The target is a PH domain-containing protein from Arthrodermataceae.

Target sequence: MFRLSPAKPSSSGTNPKAPPTSAEYDNGLRVEAKNVYMVISSTGLPRQYHWGVLIASNELGGVIFHQTLNGTIWRYTVEFEDITRSTELLVVLKLGEVPDITTEWMDAIKQCVQATEVPGDEFTCRTWALAAVYELANCGFIGMEPSWEIMKKIEDEANDIAMDALFSNQKLVVDSRQCTL

Starting minibinder sequence: QPLFEIILNRLEWLLEELEDDPESRAEIERLIRELREVEREKERIDRENARGEIPSEEEYERRINEGKRKARELLKQLAGLEEKAEERRRAAQ

In silico complex, binder last:
């Protein structure tokens, strides 16, 4: 049976009248620079999540690669994400580590991920994010074998963990069984 | 938003989408009853755990995992109903 190690919330104060620090919400989740994560957020619909690939810049977040939906059209989006501010975030799933996050390395990684092609006829944020991880492995940026069998295992793992997070009302930071640092 | 609210909201939406199909309506109402039972059991487990009344971590995990298993079964049946609703919408065009 799978046991998860949830991150503790970092919030300790409940005094709304204190002169505030600028941060009102901190979900307590932390990441590590250079690590590659699948990031799973709730959409409010059963078994439907938002999927993205995060390469952490620091302990609070990093560059997220994902497809965002504008009406009926998916839009490739690359942006900085402070993951600690998200109320919808359920799971931060470690997939591996890139060699470095300098400008030159990140430019090469962005070019690799931009070339991601989704196999088959289903294009969603999920199928794209899985294909992006495949492409990172195929380019050699993470130590994972570029294998659609492994991508299916990651997909199943991520869906299971996301459901567990929702069932237990927890947000989870977990190493993937497919992580090969 | 708790998993139980997410599933309940979707089941209520399906009641509207499949309102003219008595068989689907009965199935959805059964799923809502099963969902409520899973929710009550989880609340019971959480209360017992907070009171230190569960004899071991293994027993706590066993009971939580049974709840998760039931929730997964509900989600599978919900997916079947969503498929039916989609099929009917396409046929109505």

All structures and binding outcomes here are in silico predictions from a model, not measurements.

The first variant carries L75D in binder helix 3, where leucine lies against target P46, R47 and M163. With this mutation, the starting design is predicted to remain by far the better binder. Of those contacts, aspartate keeps only M163, probably giving up nonpolar packing without finding a partner for its charge in this pose.

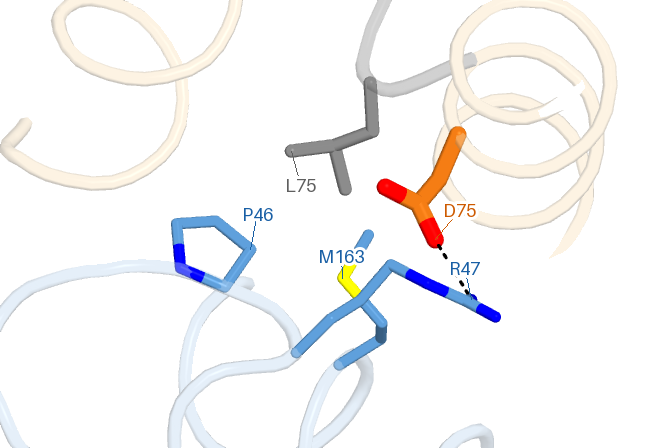
L75D, with the old side chain gray, the new one orange, and target P46, R47 and M163 blue. Each close-up shows one of several predicted models, with close polar atoms joined by dashes; the text goes by what most predictions agree on, which may be fewer bonds.

R10H changes a helix 1 arginine that touches target P46. If we introduce it, we expect roughly steady binding. Histidine also reaches P46, suggesting that this contact does not require arginine. The starting design is retained.

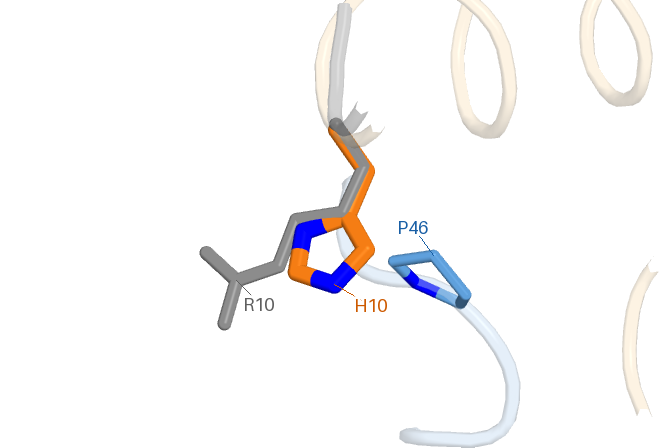
R10H beside target P46, with the old binder overlaid on the new pose.

K68I replaces a helix 3 lysine that rests against target D164 and F167 and forms a salt bridge with D164. The mutation impairs predicted binding. Isoleucine touches both residues but carries no charge, so the missing salt bridge is the likely cost.

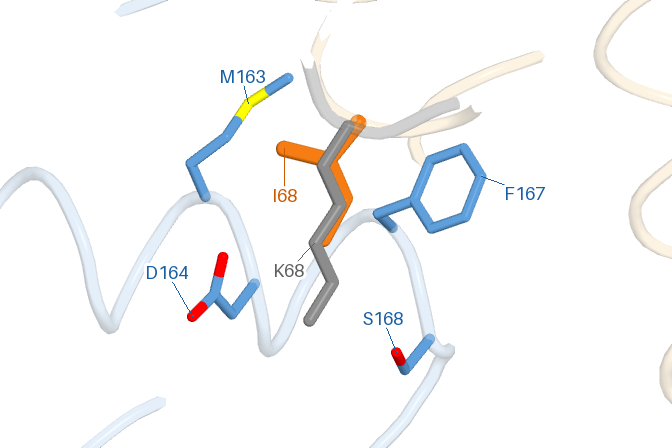
K68I with target M163, D164, F167 and S168.

E57S alters a helix 3 glutamate with no consistent target contact. This form of the binder is predicted to grip far less tightly. The model cannot place it reliably on the target, and the contacts do not explain why.

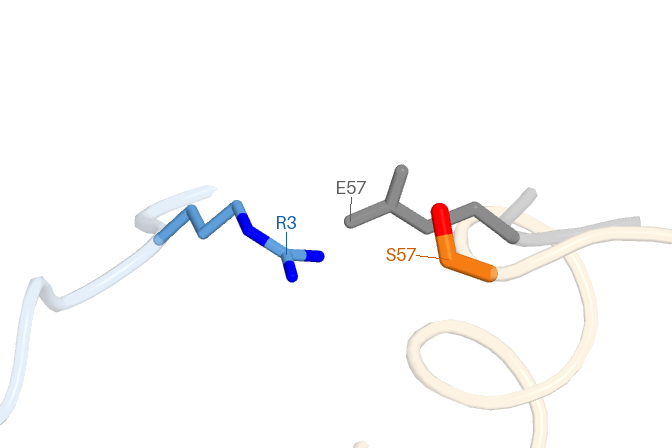
E57S overlaid on the earlier pose, with target R3.

A71I enlarges a helix 3 alanine that sits against target F167. The variant is expected to bind worse. Isoleucine still meets F167, but binder L78 loses target P46, perhaps because the added bulk changes how the helix is seated.

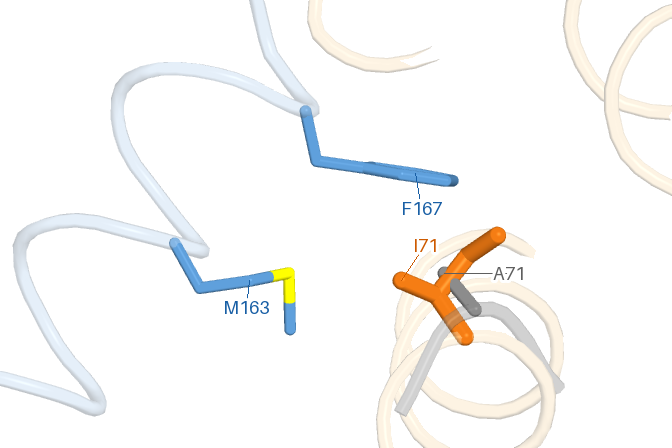
A71I with target M163 and F167.

K68W puts tryptophan in place of the lysine that pairs with target D164 and flanks F167. The prediction classes it as strongly affinity-reducing. No reliable bound arrangement emerges; lost charge and a bulky ring are both plausible causes.

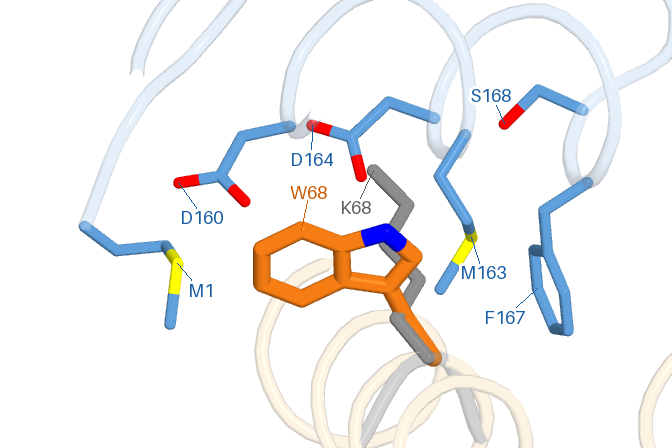
K68W overlaid on the earlier pose, with target residues including D164 and F167.

I6L changes a helix 1 isoleucine that nestles against target G44, L45, P46 and L166. If it goes ahead, the best design so far is expected to remain the better binder. Leucine misses L45, although binder A79 now reaches target R47. The branching of isoleucine seems to fit this target loop better.

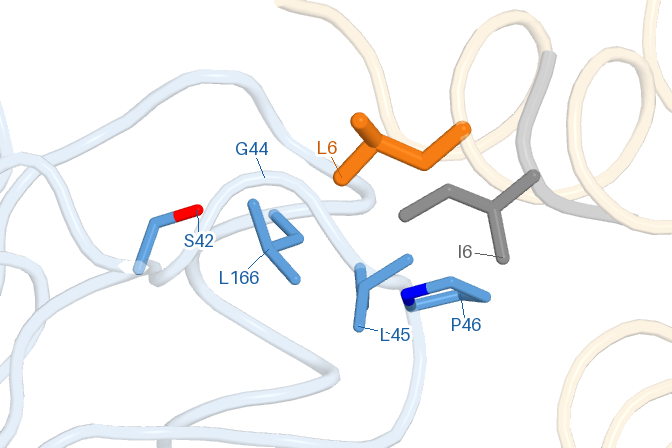
I6L with target S42, G44, L45, P46 and L166.

V38M lengthens a helix 2 valine that only grazes target F167. On introducing it, we see much looser predicted binding. The pose shifts and methionine makes no lasting target contact. The longer side chain may disturb packing among the binder's own helices.

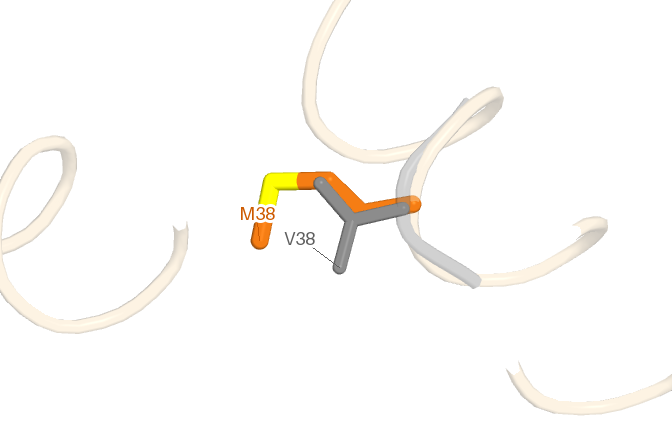
V38M, with the old binder overlaid on the new pose and no target residue close enough to draw.

P2N replaces a proline in the binder's N-terminal loop that has no persistent contact with the target. The mutation improves predicted binding and is carried forward. Asparagine makes no steady contact either, so direct interactions do not explain the gain. Removing proline may let the start of helix 1 settle differently.

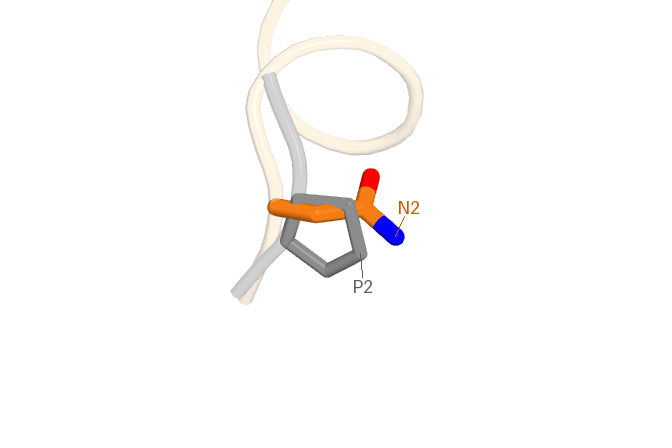
P2N, with no target residue close enough to draw.

L75D is now made in the P2N design, where the leucine touches target R47 and M163. This form is predicted to grip more tightly and becomes the best design so far. Aspartate keeps both contacts and forms a salt bridge with R47, while binder N2 reaches target N169. The same mutation made no such bridge in the starting design, suggesting that its value depends on whether the rest of the binder lets the charges pair.

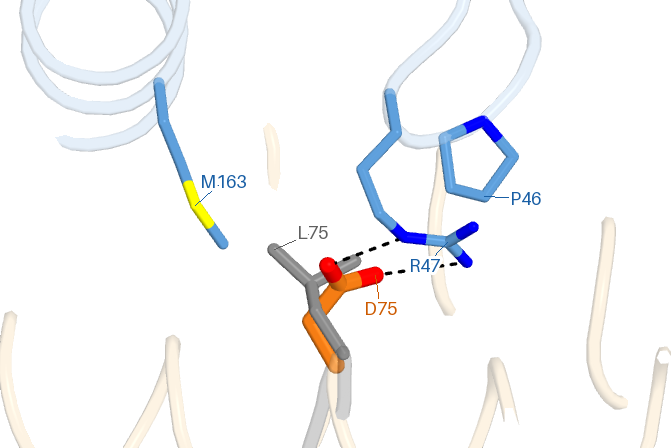
L75D in the P2N design, with target P46, R47 and M163.

I6M, made with P2N and L75D in place, replaces the isoleucine lying against target G44, L45, P46 and L166. The variant is expected to bind far worse. Methionine, like leucine, misses L45, and binder L78 also loses target P46. Both substitutions point to a need for isoleucine's shape as well as its hydrophobicity.

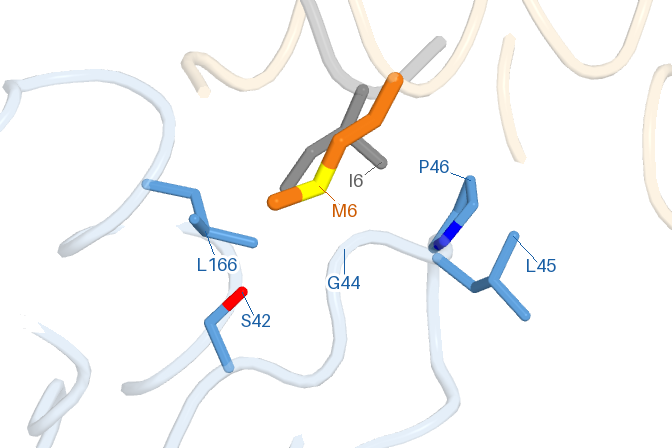
I6M with target S42, G44, L45, P46 and L166.

K68H exchanges the lysine beside target D164 and F167 for histidine. The computed effect is a large reduction in affinity. Histidine touches both and hydrogen-bonds to D164, but this mostly neutral ring is probably a poor substitute for a charged partner. Binder N2 and I64 also lose target N169 and F167, respectively.

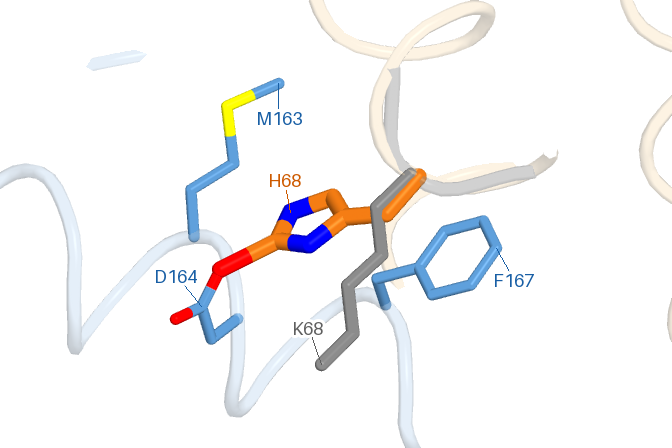
K68H with target M163, D164 and F167, the old binder overlaid on the new pose.

L78W enlarges a helix 3 leucine that leans on target P46. If it is made, the best design so far keeps its predicted lead. Tryptophan still touches P46, and binder R72 gains a salt bridge to target D160. However, binder K68 loses its bridge to target D164 and binder N2 leaves target N169, so the larger ring may unsettle distant contacts.

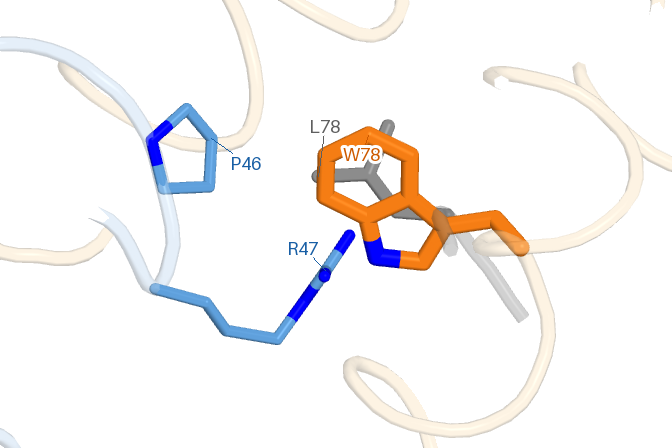
L78W with target P46 and R47.

K42Y replaces a helix 2 lysine that lies against target F167 and S168. If we introduce it, we expect far looser binding. The binder adopts a different pose, with tyrosine only brushing target R85. The original site may not accommodate a rigid ring in place of flexible lysine.

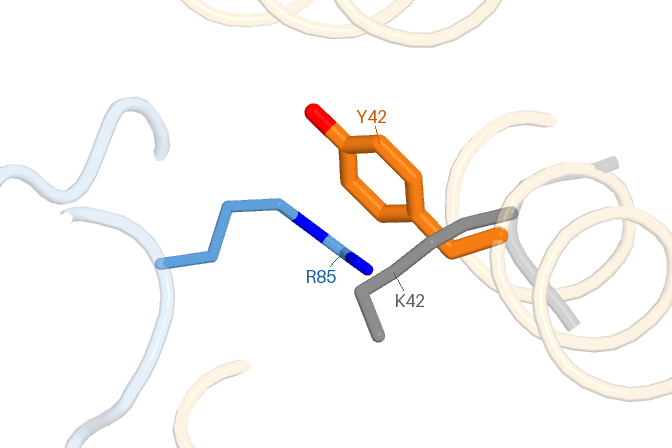
K42Y with target R85, the old binder overlaid on the new pose.

N2I changes the loop asparagine that now touches target N169. The mutation sharply impairs predicted binding. In the shifted pose, isoleucine just skims target L166, binder L3 loses its backbone hydrogen bond to that residue, and binder I6 leaves target G44 and L45. A new hydrogen bond from binder K68 to target S168 apparently cannot compensate. Like proline, β-branched isoleucine may restrict the backbone unfavorably here.

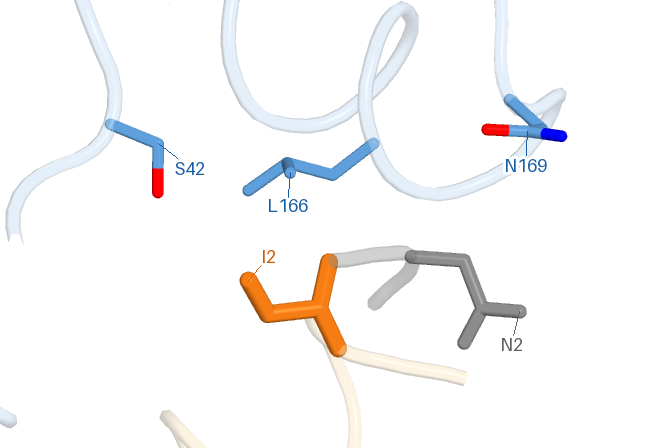
N2I with target S42, L166 and N169.

K68Q substitutes a neutral amide for the lysine that bridges to target D164 and touches F167. This form grips far less tightly in the model. Glutamine contacts both and hydrogen-bonds to the D164 backbone, but the pose shifts, bringing binder R10 near the like charge of target R47. Every replacement tried at position 68 gives up lysine's positive charge, the likely common fault.

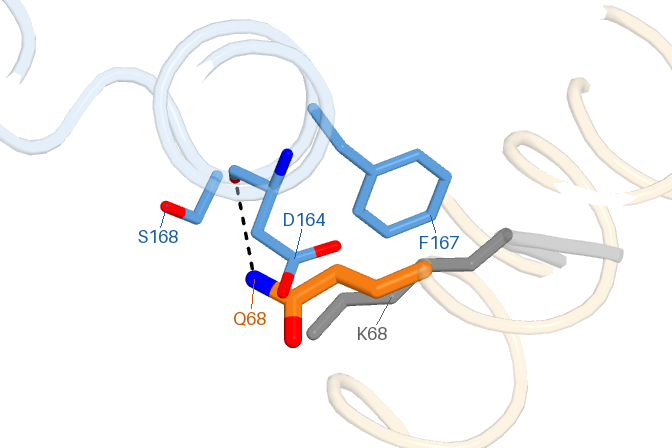
K68Q with target D164, F167 and S168.

D75E adds a methylene to the aspartate that pairs with target R47 and touches M163. The variant is predicted to bind far worse. Glutamate keeps the salt bridge and the M163 contact, but binder R10 approaches target R47, and binder L3 loses its backbone hydrogen bond to target L166. Binder N2 and I6 also shed contacts. The extra length probably preserves the charge pair at the expense of helix 1's fit.

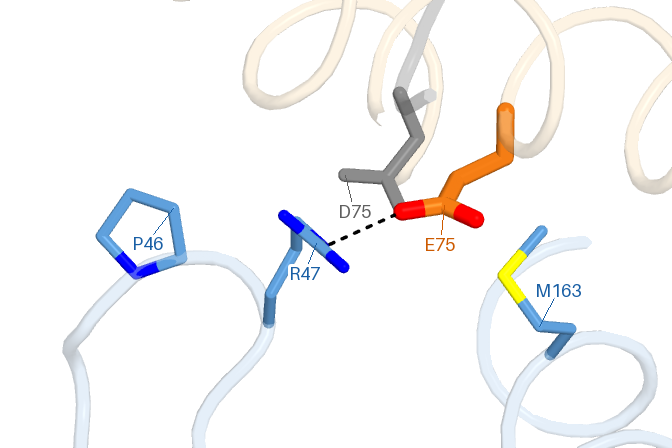
D75E with target P46, R47 and M163.

The best design overall carries P2N and L75D. It is predicted to bind far better than the starting design, with a confidently modelled interface.

Final sequence: QNLFEIILNRLEWLLEELEDDPESRAEIERLIRELREVEREKERIDRENARGEIPSEEEYERRINEGKRKARELDKQLAGLEEKAEERRRAAQ

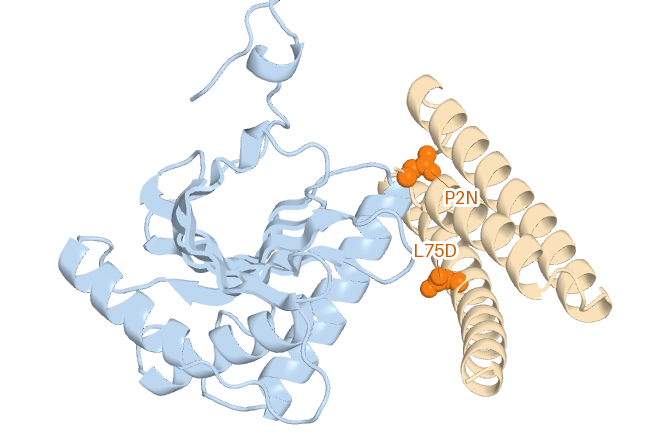
The final complex, with the target pale blue, the binder pale orange, and the side chains changed by P2N and L75D as orange spheres.

The predictions favor a binder that covers both the target helix bearing M163, L166 and F167 and the target loop from G44 to R47. Binder L3, F4, K42, I64, K68 and A71 surround target F167, and L3 also makes a backbone hydrogen bond to target L166. Binder I6, R10 and L78 cover target P46. Charge pairs complete the interface: binder K68 and R72 meet target D164, while binder D75 and E82 meet target R47.

Among the side chains tried, the model prefers isoleucine at binder position 6, lysine at 68, a small alanine at 71 and asparagine at 2, and it tolerates histidine at 10. It favors the short acid aspartate at 75 when position 2 is asparagine, but not when it is proline. The predictions argue against removing the charge at 68, lengthening the acid at 75, adding bulk at 38, 42, 71 or 78, and assuming that a residue without steady target contact, such as binder E57, is free to change.